# Mutating a nanobody at the helical face of a saposin B-type domain

The nanobody covered a largely helical surface of the Saposin B-type domain-containing protein from *Cuerna arida*, where nonpolar patches lay among acidic and basic side chains. All structures and binding effects described here, however plausible, were computed rather than measured.

Target sequence: MASWTFFVGILLIVSAQRWAEADNLVNLSQEILKKLKTLDAEIANGLGDEKCKSGVKTHADWLKKEVDVCLKAKRAEIRSACEQELAKYPAMIDNFVDTLQRGCRGY

Starting nanobody: QVQLVESGGGLVQAGGSLRLSCAASESISSVPAMGWFRQAPGPEREFVATISSFGGSTYYRNSVKGRFTISRDNAKNTVYLQMNNMKPEDTAVYYCAALQFFLAQLEDEAPYWGQGTQVTVSS

The two are predicted to dock like this:
């Protein structure tokens, strides 16, 4: 009973992992686009100076363009390279949100 | 209009090293990515390496992975290609390029080009 339960748990983990790898670019892109919506709200409502807000907005627009281009890519090698680049964007967006919430202090 | 000037090409023996430089007339942080391409005899320039301005990710042609390193210096407005353990098949004219997105060279082949620098690897 414990051995069979362990075997079933391993099968479910392997299957989920394979599914996630097949859809990883789409999942990353959806996460990034959601975070960019939050960032846009912080830009609109933030207390930072206009140079800081304008700089953050420019970067946010380029990140969105990169997501859009990556989602159109068809070759597997391009999609894999996109996944590596886009994987870095969630942390970058979180840092921009934090910067705006601090009024761009130290920016 | 960005102007790109490559330098550092020349003759090197197999197994040797060269470092290419690309000086830009405008800030390299003002474009999404920079890259290096090369052309040996044949109809098309081939991708060598790309570096993202945002994530700092690098992407390499498989045949140069582990031997070539792309880097940049924003203060000097310069992009570099360090080429180690060079092989005769690396012989080409090398071009610096400003790219509209990180992997434009694989989907869209209309970047801004430099004039190129000759690299020759002798046996």

Residues were numbered sequentially along each chain, without an antibody scheme. Initially, the binder's CDR2 loop met target H59, W62, L63 and M92 and reached across to A81, E85 and K88. Its CDR3 loop lay over target E66, V69, I78, A81, C82 and E85.

## 1. F54K/G56A

The first step changed CDR2 at F54, which nestled among target H59, W62, L63 and M92, and at G56, which grazed target K88. The predicted effect was negative, and the starting design was retained. The variant could not be placed reliably. A charge in a mostly nonpolar patch was a plausible cause, although the mutations were not separated.

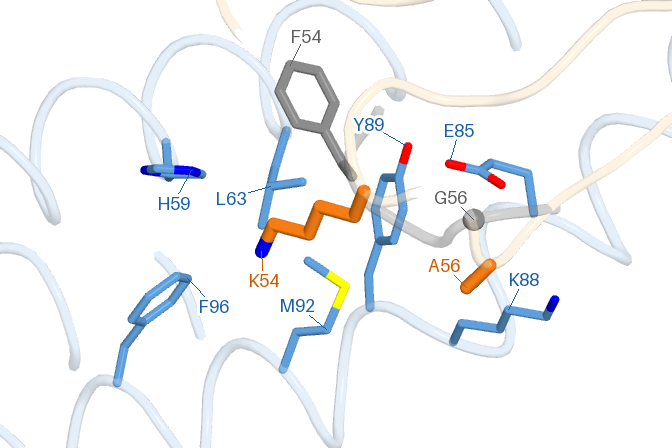
F54K/G56A overlaid on the earlier pose, with old side chains gray, new ones orange, and target residues including H59, L63, K88 and M92 blue. In every panel, a dashed line is a polar contact in that particular model; the text goes by what most predictions agree on, which may be fewer bonds.

## 2. F54R

Binder F54 alone became arginine, removing the ring from the same target patch. This variant came out behind the starting design in the prediction and was dropped. Its binding position was uncertain, probably because target W62, L63 and M92 offered little compensation for stripping water from a charged group.

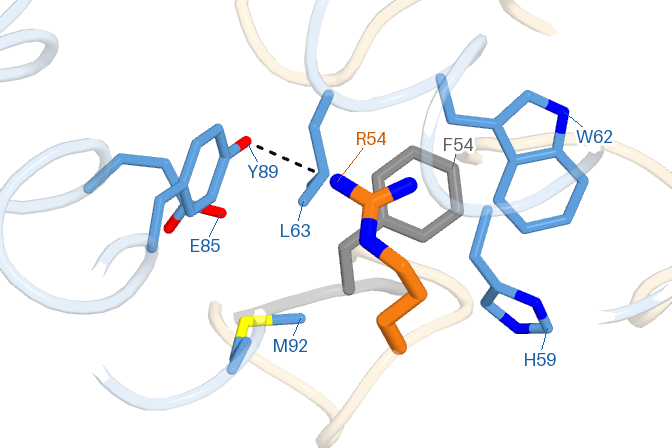
F54R beside target H59, W62, L63 and M92.

## 3. F102K

In CDR3, lysine replaced F102, which rested against target E85 and hydrogen-bonded through its backbone to target E66. The modelled interface deteriorated, so phenylalanine stayed. Despite the nearby glutamates, no dependable arrangement emerged, suggesting that an opposite charge could not substitute for the ring's packing.

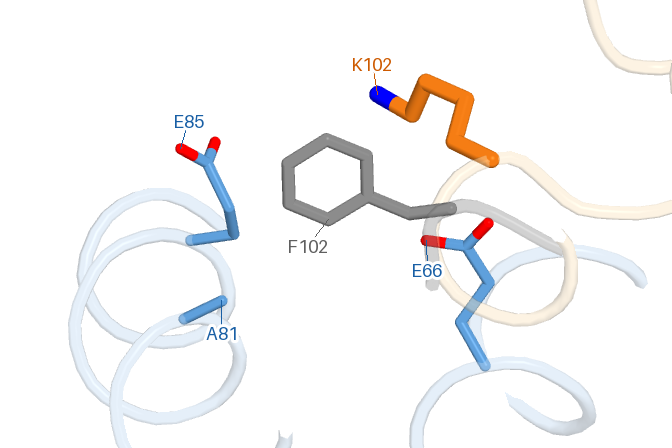
F102K with target E66, A81 and E85.

## 4. F101P

The neighbouring binder residue, F101, lay against target V69 and was mutated to proline. The predicted effect was negative, leaving the starting design in place. The complex was too uncertain to assign contacts. Proline offers less nonpolar reach and restricts the backbone, either of which may have unsettled CDR3.

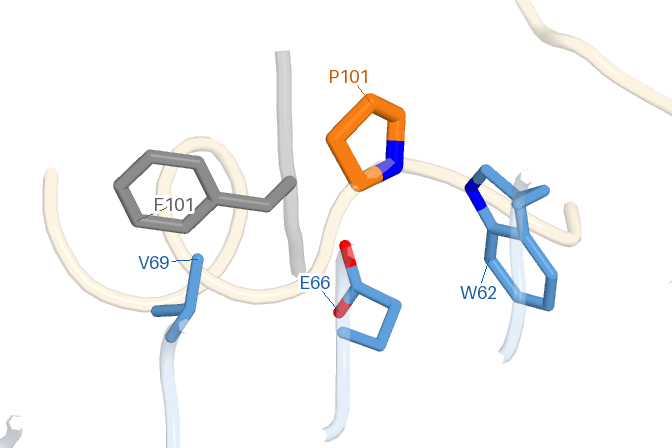
F101P near target W62, E66 and V69.

## 5. G55T

Threonine replaced CDR2 residue G55, whose backbone hydrogen-bonded to target E85. The modelled interface improved, and this became the best design so far.

T55 hydrogen-bonded to target E85 and also packed against E85 and M92. Elsewhere, binder L103 gained a backbone hydrogen bond to target E66, while binder S57 lost its packing against E85. With both a hydroxyl and a methyl group, threonine probably suited this boundary between polar and nonpolar surface.

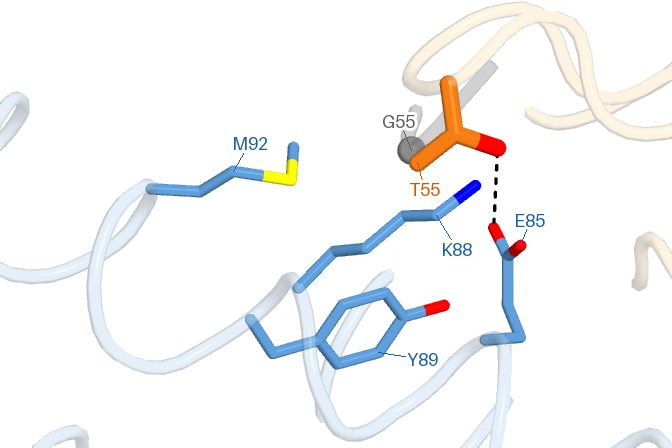
G55T among target E85, K88, Y89 and M92.

## 6. P32L/T55I

This step mutated CDR1 residue P32, which leaned on target W62, together with binder T55, the partner of target E85 and M92. The pair came out far behind in the prediction and was discarded. No trustworthy placement was found. Isoleucine lacks threonine's hydroxyl and leucine lacks proline's rigidity, but this step alone could not apportion the loss.

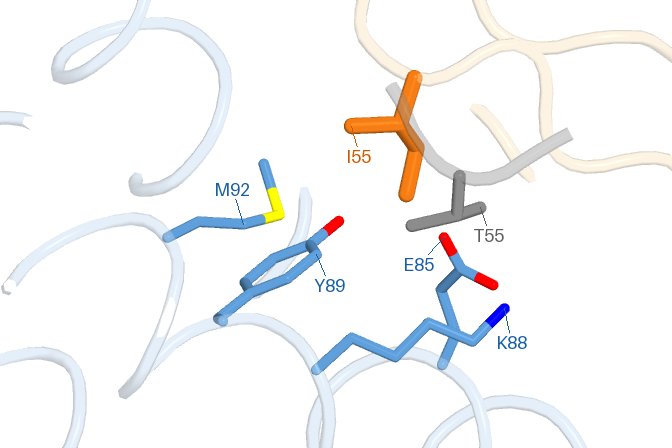
T55I with target E85, K88, Y89 and M92.

## 7. P32L

Binder P32, against target W62, was next changed to leucine with T55 intact. The predicted effect was negative, and proline was kept. L32 still contacted W62, so the contacts did not explain the loss; proline may have helped shape CDR1. The larger setback in step 6 suggested that T55I had carried its own cost there.

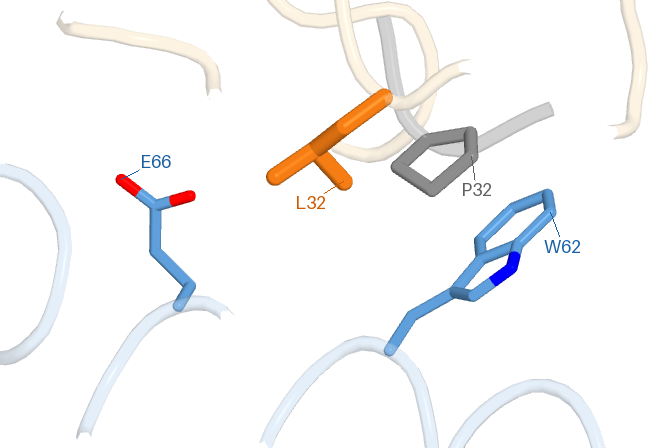
P32L beside target W62 and E66.

## 8. P32S

A small polar serine then took the place of binder P32 next to target W62. The modelled interface deteriorated sharply, and the mutation was rejected. The nanobody had no reliable docking position. Serine may have sacrificed both proline's backbone restraint and the nonpolar contact that leucine had preserved.

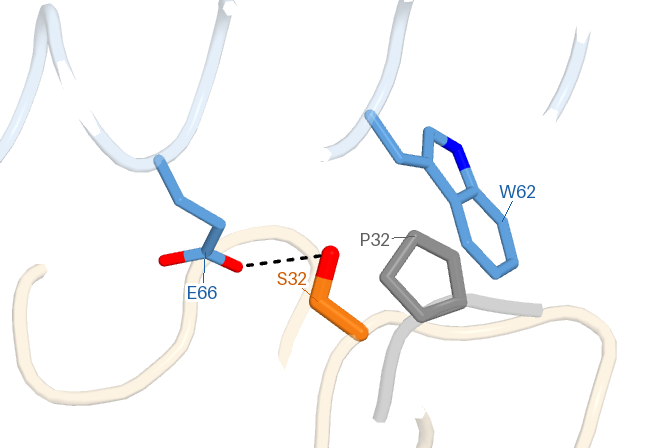
P32S beside target W62 and E66.

## 9. S29N/Q105E

Asparagine replaced CDR1 residue S29, which brushed target W62, and glutamate replaced CDR3 residue Q105, which had no consistent partner. The variant came out far ahead in the prediction, and both mutations joined G55T in the best design so far.

N29 remained at the fringe of target W62, while E105 just reached target R75. Attraction between glutamate and arginine was a plausible contributor, but such light contacts did not account for the size of the gain, and neither mutation was tested alone.

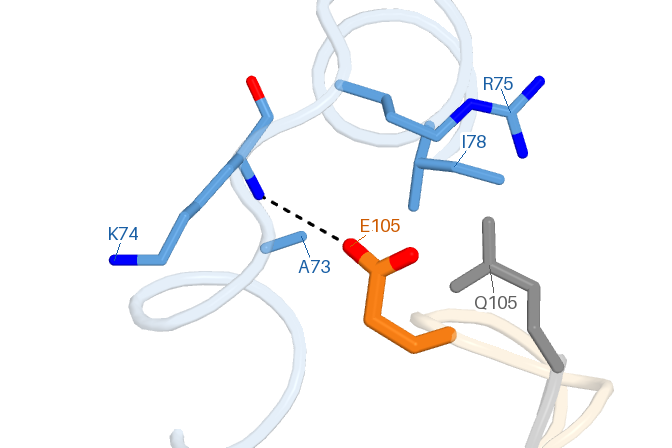
Q105E near target A73, K74, R75 and I78.

## 10. Q100E

CDR3 residue Q100, in marginal contact with target K65, became glutamate. The predicted effect was positive, and Q100E was carried forward. E100 still only skimmed K65. Because opposite charges attract without close packing, the benefit was probably electrostatic.

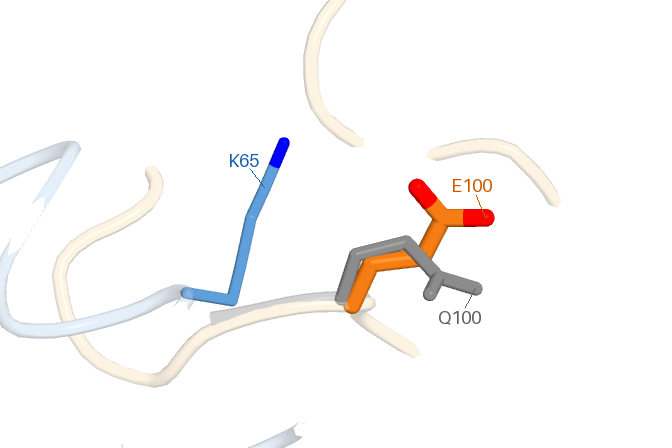
Q100E with target K65.

## 11. F54L/E109D

Leucine replaced binder F54 among target H59, W62, L63 and M92, while aspartate replaced CDR3 residue E109, which made no lasting target contact. With both mutations the modelled interface improved, giving a new best design so far.

L54 met the same target residues, and D109 remained without a steady partner. Set against the lysine and arginine variants, this suggested that position 54 needed nonpolar bulk but not necessarily an aromatic ring. The gain could not be assigned to either mutation.

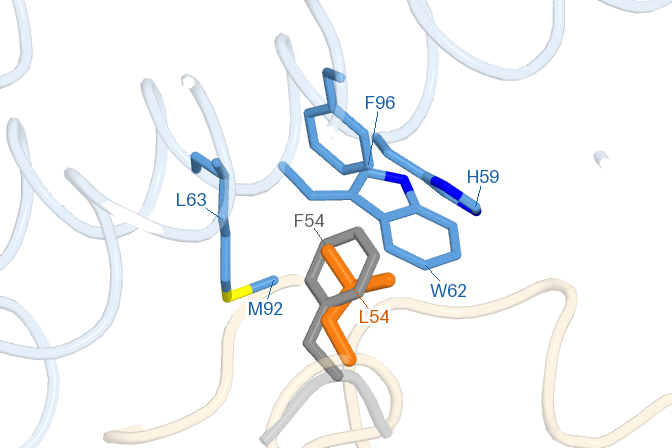
F54L among target H59, W62, L63, M92 and F96.

## 12. P32E/F102M

Binder P32, resting on target W62, became glutamate. Binder F102, with its packing against target E85 and backbone bond to target E66, became methionine. The predicted effect was strongly negative, and neither was kept.

M102 preserved the contacts of phenylalanine. E32 touched target W62 and E66, bringing its negative charge close to that of E66. Repulsion and the loss of proline were likely causes, although a cost from methionine could not be excluded.

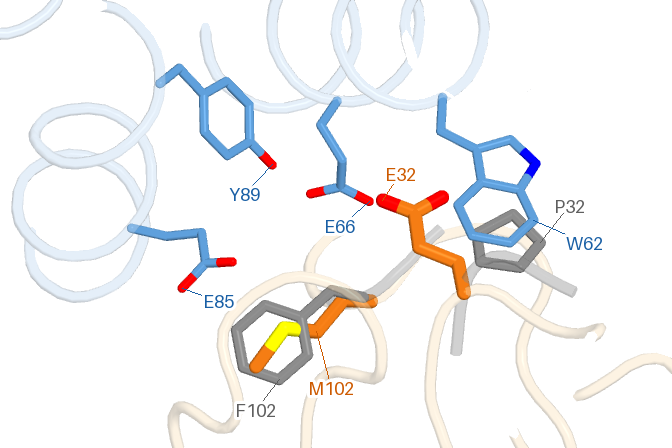
P32E/F102M with target W62, E66, E85 and Y89.

## 13. S52D

Aspartate replaced CDR2 residue S52, which had initially hydrogen-bonded to target E85 but by now hardly reached it. The variant came out about level in the prediction and was not adopted. D52 sat near the like charges of target E66 and E85, and binder L54 lost its packing against target L63. The contacts did not explain why these changes were tolerated.

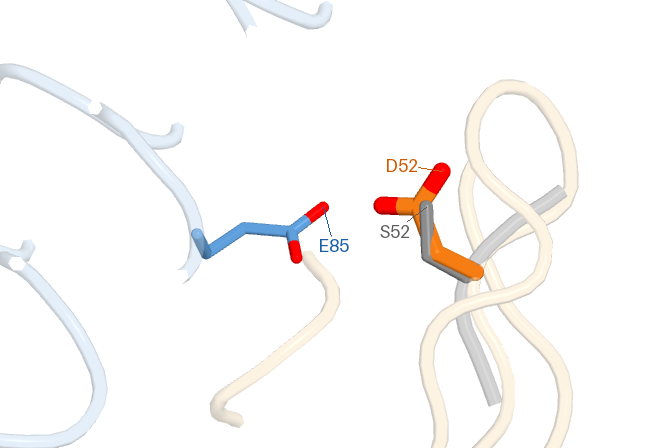
S52D beside target E85.

## 14. S30D

In CDR1, S30 made only glancing contact with target W62 and was mutated to aspartate. The predicted effect was roughly neutral, so serine remained. D30 was equally peripheral, which probably left it little influence on the interface.

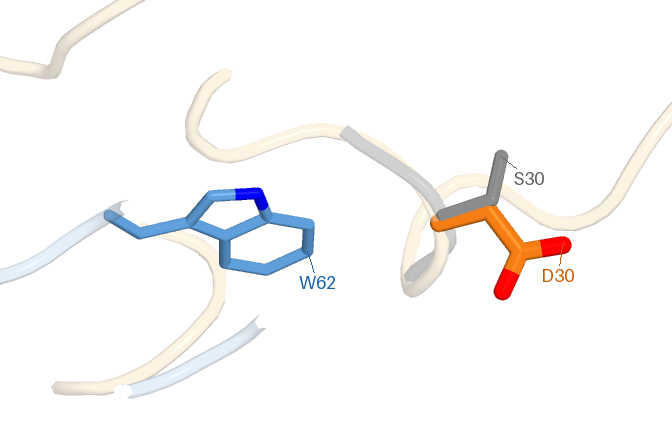
S30D near target W62.

## 15. D108S

CDR3 residue D108, which had no stable contact with the target, became serine. The modelled interface held about steady, and the best design so far was unchanged. S108 likewise found no regular partner. Binder Y59 gained a hydrogen bond to target R75, apparently without net benefit.

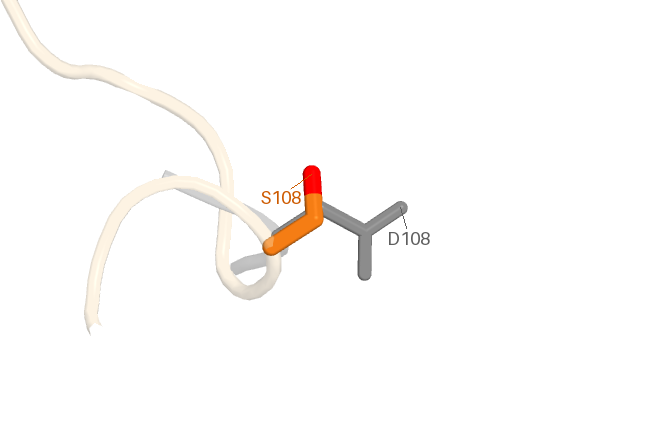
D108S, with no target residue close enough to be drawn.

## 16. F101L/F102H

Leucine replaced binder F101, by now lying against target K65 and V69, and histidine replaced binder F102, which contacted target E66 and E85. In the prediction the pair came out behind, and it was set aside.

L101 touched target K65, E66 and V69. H102 kept the backbone bond to E66 but lost the packing against E85. That loss may have outweighed a new hydrogen bond from binder Y59 to target E77 and a salt bridge from binder E100 to target K65, though neither mutation was isolated.

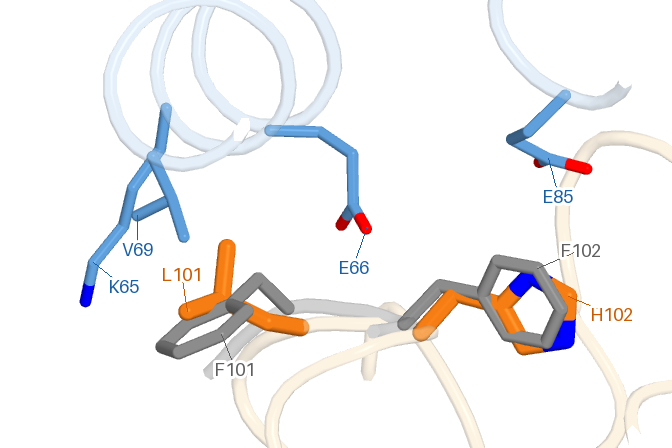
F101L/F102H with target K65, E66, V69 and E85.

## The final design and what the target favoured

The overall best design came from step 11 and carried S29N/F54L/G55T/Q100E/Q105E/E109D. It came out far ahead of the start in the prediction, with a confidently modelled interface.

Final nanobody: QVQLVESGGGLVQAGGSLRLSCAASESINSVPAMGWFRQAPGPEREFVATISSLTGSTYYRNSVKGRFTISRDNAKNTVYLQMNNMKPEDTAVYYCAALEFFLAELEDDAPYWGQGTQVTVSS

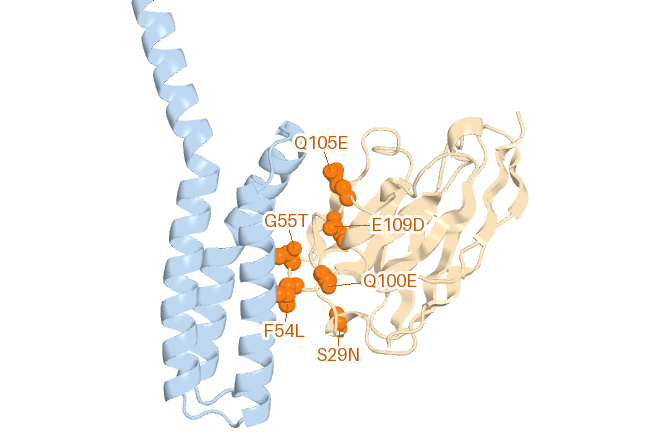
The final complex, with the target pale blue, the binder pale orange and side chains that differ from the start as orange spheres.

In CDR2, the predictions favoured a nonpolar residue such as leucine at position 54, against target H59, W62, L63 and M92. Beside it they favoured threonine at 55, which hydrogen-bonded to target E85 while packing against E85, K88 and M92. Binder S57 added hydrogen bonds to target E85 and K88, and binder Y59 covered target A81, though neither was varied. In CDR1, proline was preferred at 32, against target W62.

In CDR3, the predictions favoured keeping phenylalanine at 101, against target K65 and V69, and at 102, against target E85. The backbones of binder F102 and L103 bonded to target E66, and L103 covered target A81 and C82. Acidic residues appeared to suit the target's basic side chains: binder E100 lay near K65, and in the final model binder E105 formed a salt bridge with R75 and rested on target I78.

The predictions argued against a positive charge at binder position 54 or 102, proline at 101, and the tested replacements of P32. Overall, they favoured preserving nonpolar packing and loop shape while adding complementary charge at the rim of the interface.